Q: What is the target?

A: It is a Roadblock/LAMTOR2 domain-containing protein from Archaeoglobales, possibly just one domain of it.

Q: The target sequence is: MLSRIYQILSILDDPSLIFIGVFRIDGDPILVRCKDKIILLKIVDWLDGHIKASLDMIVAEELGEIGTKFKDLFVRLVPLSKTLVLVMIANEEMSLYKFEMDISSLRSALS

The starting binder, a nanobody numbered sequentially along its chain, is: QVQLVESGGGLVQAGGSLRLSCAASGFTGDPIRSGWYRQAPGKEREFVAAITTIKGSTYYADSVKGRFTISRDNAKNTVYLQMNSLKPEDTAVYYCAVLALPDSDTVEAEMYWGQGTQVTVSS

Predicted structure:
């Protein structure tokens, strides 16, 4: 499991992303990447307060994704499978949508 | 070598209390988030509580809100779970988990897990 999660982050390694992480669908972080430690701490604190409600909605409504904004940062939550969700955060909204082919491939491989 | 060691588990009657501790040793990264999880026999591991490092914000599973309290002692690098008004359905192995960075210039934080401590609540 963990080596597959490292592979997911490796595929999505891009400097336009401030934060990228793989969480369990119940809200557990598994592995996260953020170059700025102060920003990382603030993001994790915010996610713990909001991510569970968003993930519950994804599961209940069978949503393909959720997008939101945290201050001046854009946040995208993307289910990869029944148990895993991808969290991406960037300064520019379009940066979150550069990986559609990669996400589609990951969903197929993880289903 | 990073180790998380849980203690404080045991057998207690319904309505009773226990306090779990999680001591970290060999830790080289900054803790970001500390939490408790539990796994009952035949069930998947589930989230119980978490506390964040900067603000000390706390989060709880609905099944434990009002009964359990998570806290952290930064000086001792120890996370606690105060469990009050215990019920038989709280019977599980309780795991400490910490999201932390390796030292220095690393950019990836990983979840570290303890070995678990058994909590058994009898009627």
């Amino acid at each position: 499991m963990l080596s597959r999660i490292y592979q997911i982050l490796s595929i999505l390694d891009d400097p336009s992303l401030i934060f990228i992480g793989v969480f369990r669908i119940d809200g557990d972080p598994i592995l996260v990447r953020c170059k700025d430690k102060i920003i990382l701490l603030k993001i994790v604190d915010w996610l713990d307060g909001h991510i569970k409600a968003s993930l519950d909605m994804i599961v209940a409504e069978e949503l393909g994704e959720i997008g939101t904004k945290f201050k001046d940062l854009f946040v995208r939550l993307v289910p990869l499978s029944k148990t895993l969700v991808l969290v991406m955060i960037a300064n520019e909204e379009m940066s979150l949508y550069k990986f559609e082919m990669d996400i589609s491939s990951l969903r197929s491989a993880l289903s | 070598q990073v180790q998380l060691v849980e203690s404080g588990g045991g057998l207690v009657q319904a309505g009773g209390s226990l306090r779990l501790s999680c001591a970290a040793s060999g830790f080289t990264g900054d803790p970001i988030r500390s939490g408790w999880y539990r796994q009952a026999p035949g069930k998947e591991r589930e989230f119980v509580a978490a506390i964040t490092t900067i603000k000390g914000s706390t989060y709880y599973a609905d099944s434990v809100k009002g009964r359990f309290t998570i806290s952290r002692d930064n000086a001792k690098n120890t996370v606690y779970l105060q469990m009050n008004s215990l019920k038989p359905e709280d019977t599980a192995v309780y795991y400490c988990a910490v999201l932390a960075l390796p030292d220095s210039d690393t950019v990836e934080a990983e979840m570290y897990w303890g070995q678990g401590t058994q909590v058994t609540v009898s009627s």

Where does it sit?

A: It covers a target helix bearing L41, V44, D45 and D48, a strand running from I30 to R33, and neighbouring loops. All structures and binding effects described here come from computational prediction, with no laboratory measurement behind them.

Q: What do P31T and R33K in CDR1 do?

A: They are expected to reduce affinity, so the start remains the working design. Binder P31 has no steady contact, but binder R33 lies against target P29 and V44 and forms a salt bridge with D48. Although lysine keeps the charge, the variant cannot be placed reliably.

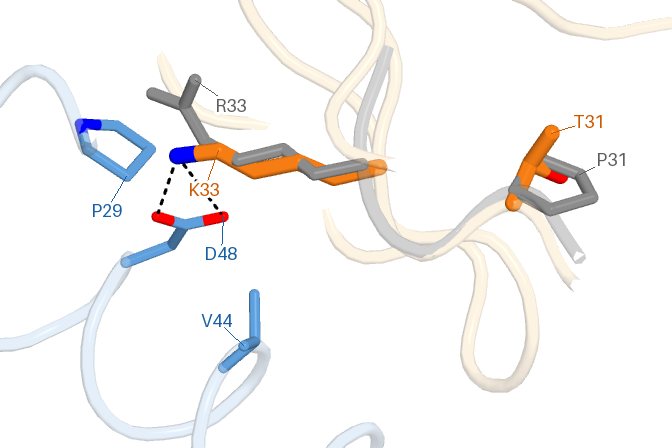
Binder mutations R33K and P31T near target P29, V44 and D48, with old side chains gray, new ones orange and target residues blue. Only one of the repeated predictions is pictured each time, with dashes for its possible hydrogen bonds; the text goes by what most predictions agree on, which may be fewer bonds.

Q: And V107T with M111S in CDR3?

A: Predicted binding is much stronger, and both enter the working design. Binder T107 keeps the backbone hydrogen bond to target C34. Where binder M111 touched target P29, serine hydrogen-bonds to D28 and pairs backbones with I30. Binder framework R45 also gains a salt bridge to target D26. The smaller serine may let CDR3 pair further along the strand, though neither mutation is tested alone.

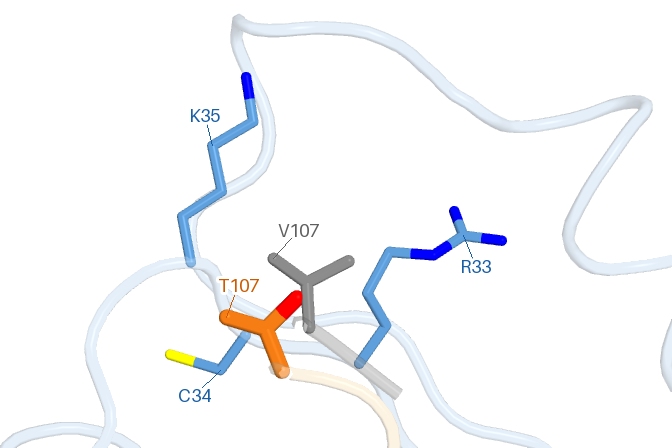
Binder mutation V107T beside target R33, C34 and K35.

Q: What about T52G, S57T, L99Y and L101R?

A: Computed binding goes down sharply, so they are dropped. In CDR2, binder T52 and S57 hydrogen-bond to target D45, while in CDR3, L99 rests on target P29, V32 and V44, and L101 on target K37. The variant has no dependable pose to show which change matters.

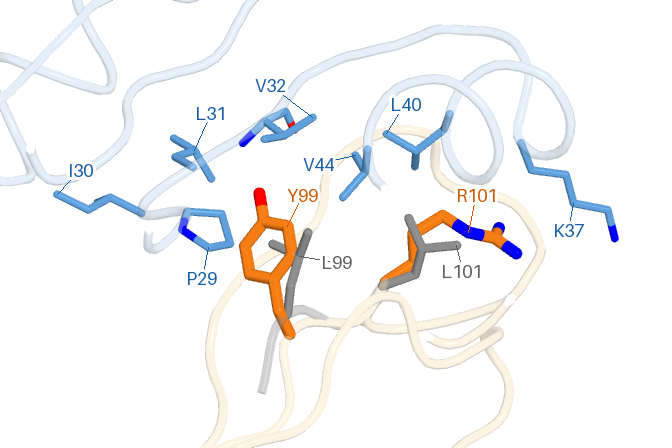
Binder mutations L99Y and L101R with target P29, V32, K37 and V44.

Q: How do T52P and E108I fare?

A: They are expected to enhance affinity, and both are carried forward. Binder P52 still touches target D45 but has no hydroxyl to bond with it. Binder I108 trades a salt bridge with target R33 for packing against Y6, L9 and R33. That nonpolar contact may offset the lost polar bonds.

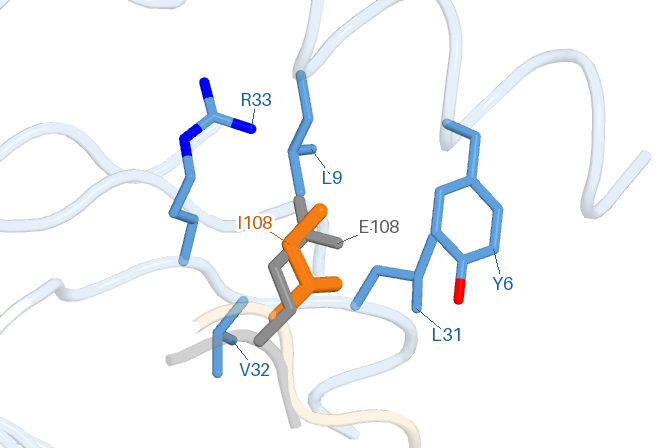
Binder mutation E108I with target Y6, L9 and R33.

Q: What comes of P52Y, Y59E, A109L and E110M?

A: This set is predicted to be very damaging and is not kept. In the working design, binder P52 and Y59 meet target D45, with Y59 also covering D48 and G49. Binder A109 pairs with the backbone of target V32, and E110 touches target L2 and L31. Glutamate at 59 might be repelled by the aspartates, but the new arrangement is too uncertain to tell.

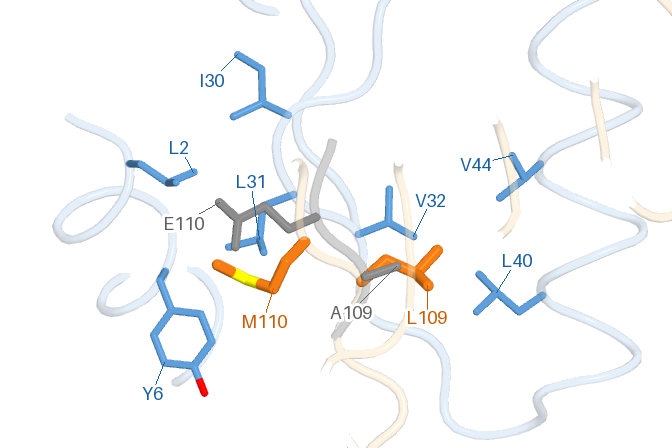
Binder mutations A109L and E110M near target L2, Y6, L31 and V32.

Q: And Y59K, L99W, T107W and E110M?

A: Predicted binding is far weaker, and the working design stands. The binder loses the tyrosine that hydrogen-bonds to target D45, and takes on bulky tryptophans at positions facing target V44 and K35. Crowding is plausible, although no trustworthy placement emerges.

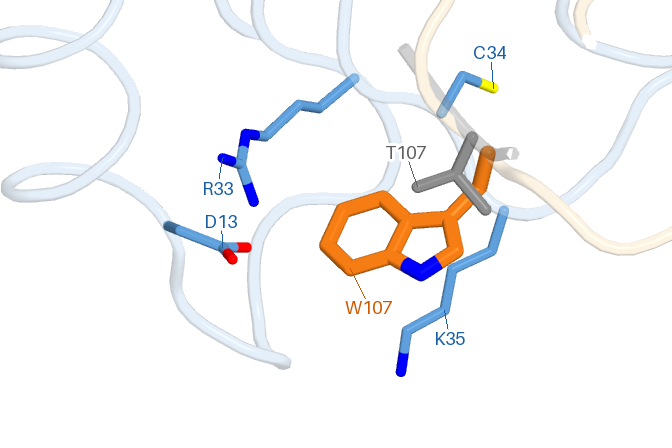
Binder mutation T107W with target D13, R33, C34 and K35.

Q: What happens with P52T, T53A, I54Y and I108V?

A: Computed binding goes up, and all four join the working design. Binder T52 regains its hydrogen bond to target D45, and A53 only grazes target L41. Binder I54 touched just L41, whereas tyrosine spans target L41, K42 and D45. Binder V108 keeps isoleucine's partners. Better coverage of the helix may explain the gain, despite lost contacts with target K37 and L40.

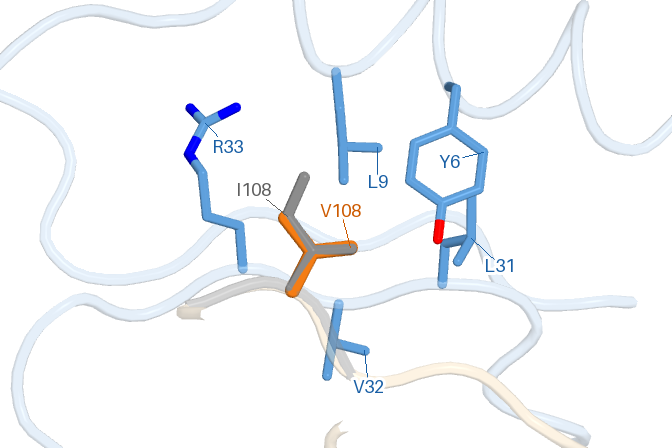
Binder mutation I108V against target Y6, L9 and R33.

Q: What do L99Y and T107R do?

A: They are expected to reduce affinity greatly and are left behind. Binder Y99 keeps leucine's partners and adds a hydrogen bond to the backbone of target V32, while R107 retains its backbone bond to target C34. Elsewhere, binder I32, Y37 and T52 lose interactions with target V44, D28 and D48, respectively. The larger residues may disturb the wider fit.

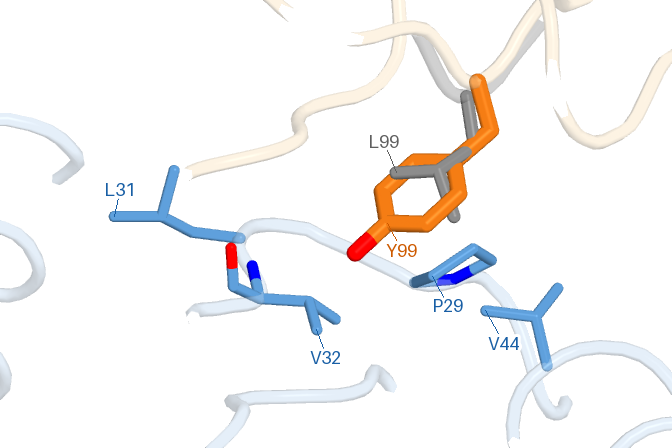
Binder mutation L99Y among target P29, L31, V32 and V44.

Q: How about I32V with L99N?

A: This variant is expected to be a weaker binder, so neither stays. Binder V32 no longer reaches target L40. Binder N99 hydrogen-bonds to the backbone of target P29 but gives up V32 and V44. New polar contacts apparently do not replace the lost hydrophobic packing.

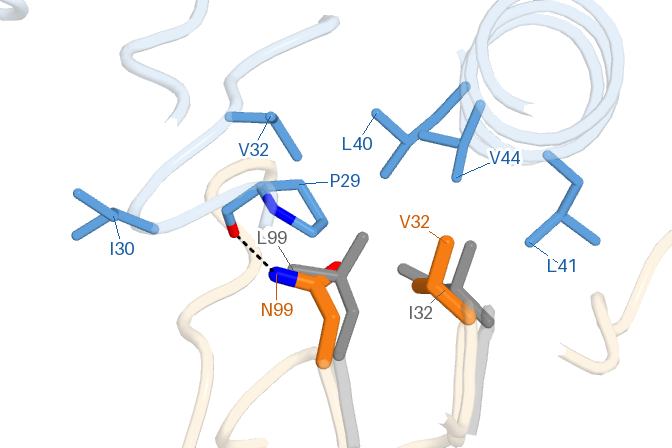
Binder mutations I32V and L99N with target P29, V32, L40, L41 and V44.

Q: And Y54W, L99N, L101W and S111Q?

A: Computed binding goes down, leaving the working design unchanged. Binder W54 keeps tyrosine's partners, and W101 adds target L40. However, binder N99 again loses hydrophobic contacts, Q111 loses backbone pairing with target I30, and binder R45 loses its salt bridge to target D26. Any of these losses could contribute.

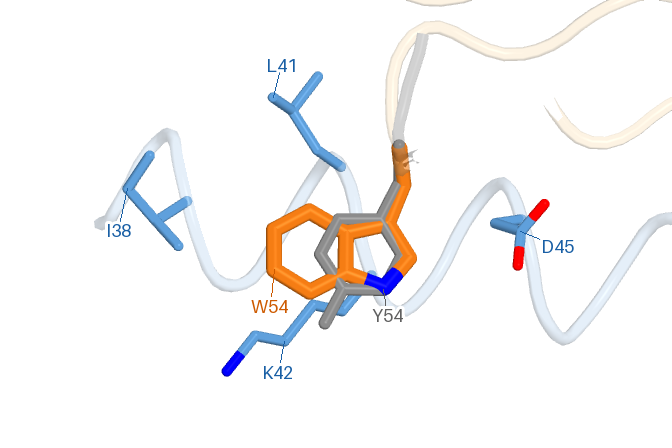
Binder mutation Y54W beside target I38, L41, K42 and D45.

Q: What is the effect of V108E and E110L?

A: They are predicted to be tolerated, with no clear gain, and are not adopted. Binder E108 recovers the salt bridge to target R33 but loses L9. Binder L110 still touches target L2 and L31, without glutamate's hydrogen bond to Y6. These exchanges may roughly balance.

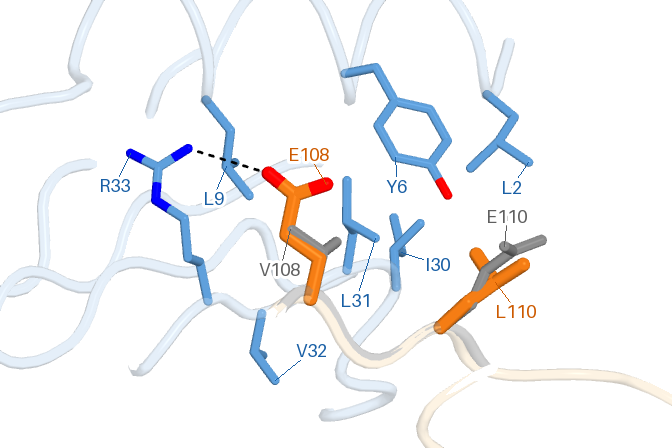
Binder mutations V108E and E110L near target L2, Y6, L9, L31 and R33.

Q: What about I32V and R33G?

A: Predicted binding is much weaker, so both are discarded. Binder I32 normally nestles against target L40, L41 and V44, and valine shortens its reach. Glycine removes the whole side chain that pairs with target D48. The variant finds no convincing pose, which suggests that this part of CDR1 helps anchor the nanobody.

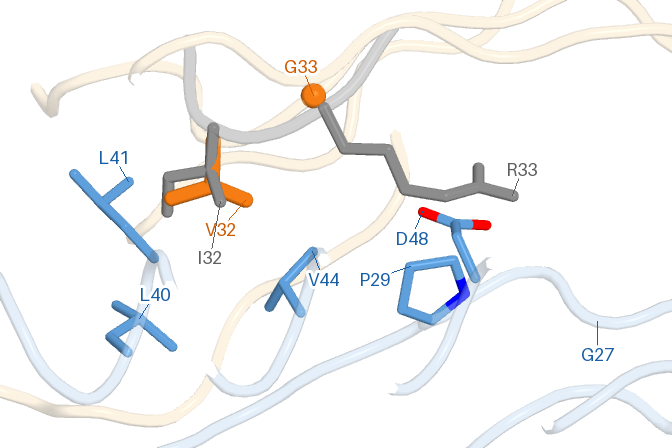
Binder mutations I32V and R33G, laid onto the earlier design's pose, with target P29, L40, L41, V44 and D48.

Q: How do R33Y, Y54D, L99F and V108L fare?

A: They are predicted to be severely damaging, and none is retained. Tyrosine cannot reproduce binder R33's salt bridge to target D48, and D54 would bring negative charge near target D45. Binder positions 99 and 108 also grow beside target V44 and L9, respectively. Without a reliable structure, these remain possible causes.

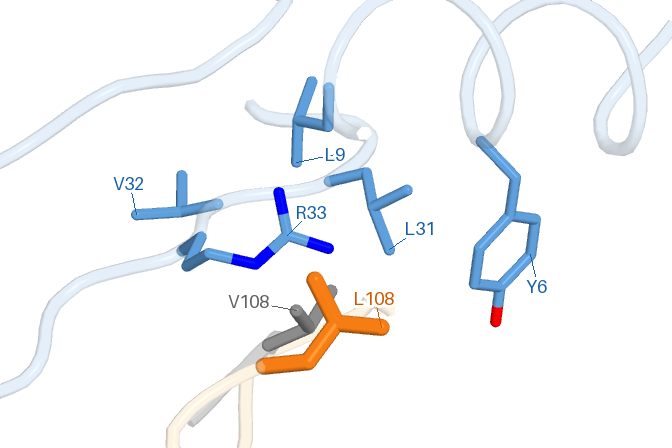
Binder mutation V108L with target Y6, L9 and R33.

Q: And P31I, A53S, K55G and V108E?

A: Computed binding is about the same, so the working design stays. Binder positions 31 and 55 have no steady contact before or after, and 53 only brushes target L41, which may explain their tolerance. Binder E108 again exchanges contact with target L9 for a salt bridge to R33, and binder D30 gains one to target K37.

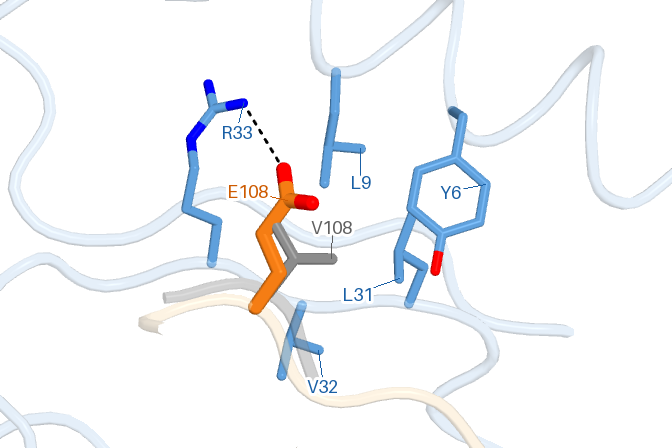
Binder mutation V108E beside target Y6, L9 and R33.

Q: What happens with R33K and A109M?

A: The variant is expected to be a far weaker binder and is set aside. Binder K33 keeps the salt bridge to target D48 but loses P29. Binder M109 keeps its backbone bond and adds target L40, while binder I32, Y37 and L101 each lose an interaction. Arginine's shape may matter beyond its charge, though methionine could share the blame.

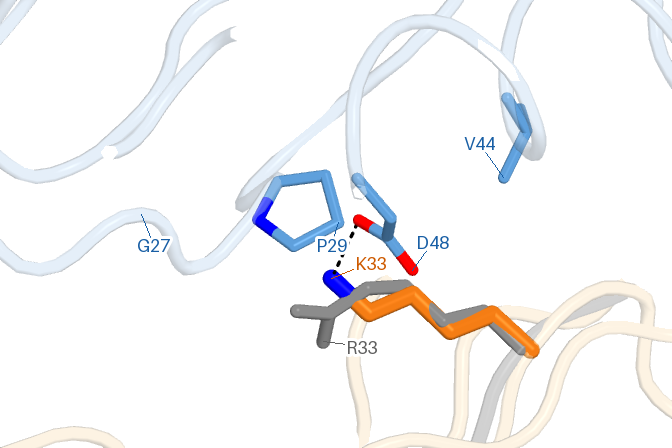
Binder mutation R33K with target G27, P29, V44 and D48.

Q: What about L101N and A109R?

A: Predicted binding is essentially unchanged, and neither is taken up. Binder N101 loses leucine's contact with target K37. Binder R109 preserves the backbone bond to target V32 and lies against V32 and L40. Position 109 therefore seems able to hold a long side chain, at least in this pairing.

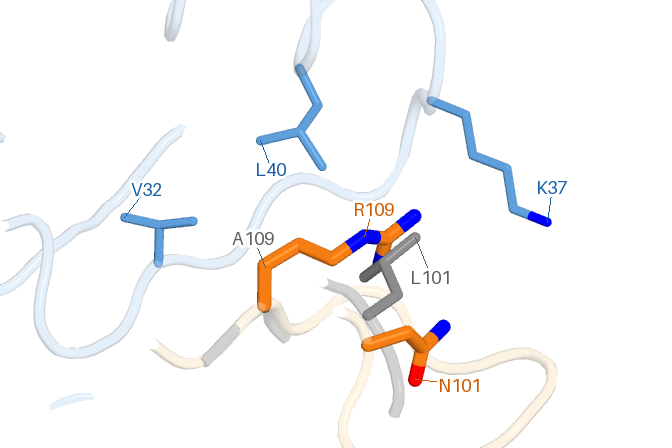
Binder mutations A109R and L101N near target V32, K37 and L40.

Q: And I32T with T107A?

A: Computed binding goes down steeply, and the working design is kept. Threonine at binder position 32 would put a hydroxyl against hydrophobic target L40, L41 and V44. Alanine at 107 trims a residue touching target K35, though it could still bond through its backbone. The polar mismatch is a plausible cause, but the variant's placement is unresolved.

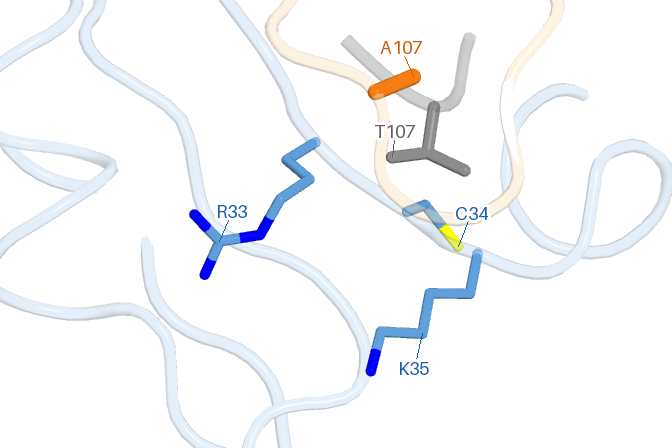
Binder mutation T107A, laid onto the earlier design's pose, with target R33, C34 and K35.

Q: Which design is best overall?

A: It is the working design carrying T53A, I54Y, V107T, E108V and M111S relative to the start. Its predicted binding is much stronger, and its interface is modelled with confidence.

Its sequence is: QVQLVESGGGLVQAGGSLRLSCAASGFTGDPIRSGWYRQAPGKEREFVAAITAYKGSTYYADSVKGRFTISRDNAKNTVYLQMNSLKPEDTAVYYCAVLALPDSDTTVAESYWGQGTQVTVSS

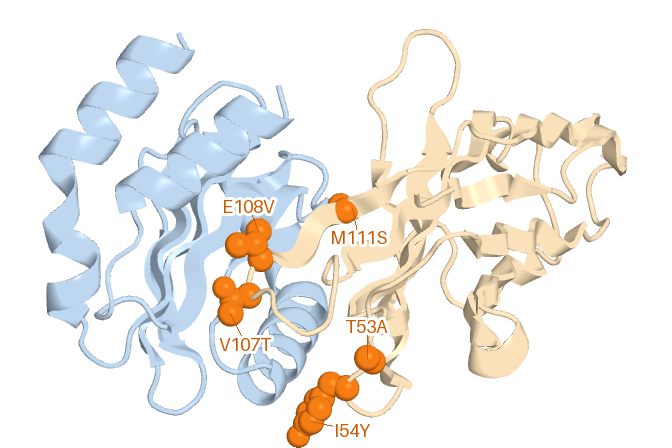
The whole final complex, with the target pale blue, the binder pale orange and side chains that differ from the start as orange spheres.

Q: What does this target want from a binder?

A: The predictions favor a hydrophobic centre, with binder I32 and L99 against the patch around target V44, and binder R33 spanning target P29 and D48. Around target D45, they favor hydrogen bonds from binder T52, S57 and Y59, with an aromatic residue at 54.

Along the target strand, they favor backbone pairing through binder positions 107, 109 and 111, with small polar side chains at 107 and 111. Framework Y37, R45 and W113 meet the target's acidic D26 and D28. Binder position 108 appears to accept either a branched hydrophobic residue or glutamate.

They argue against replacing binder R33, shrinking I32, or making L99 aromatic or polar. Every variant with such a change has weaker predicted binding, although each carries other mutations too.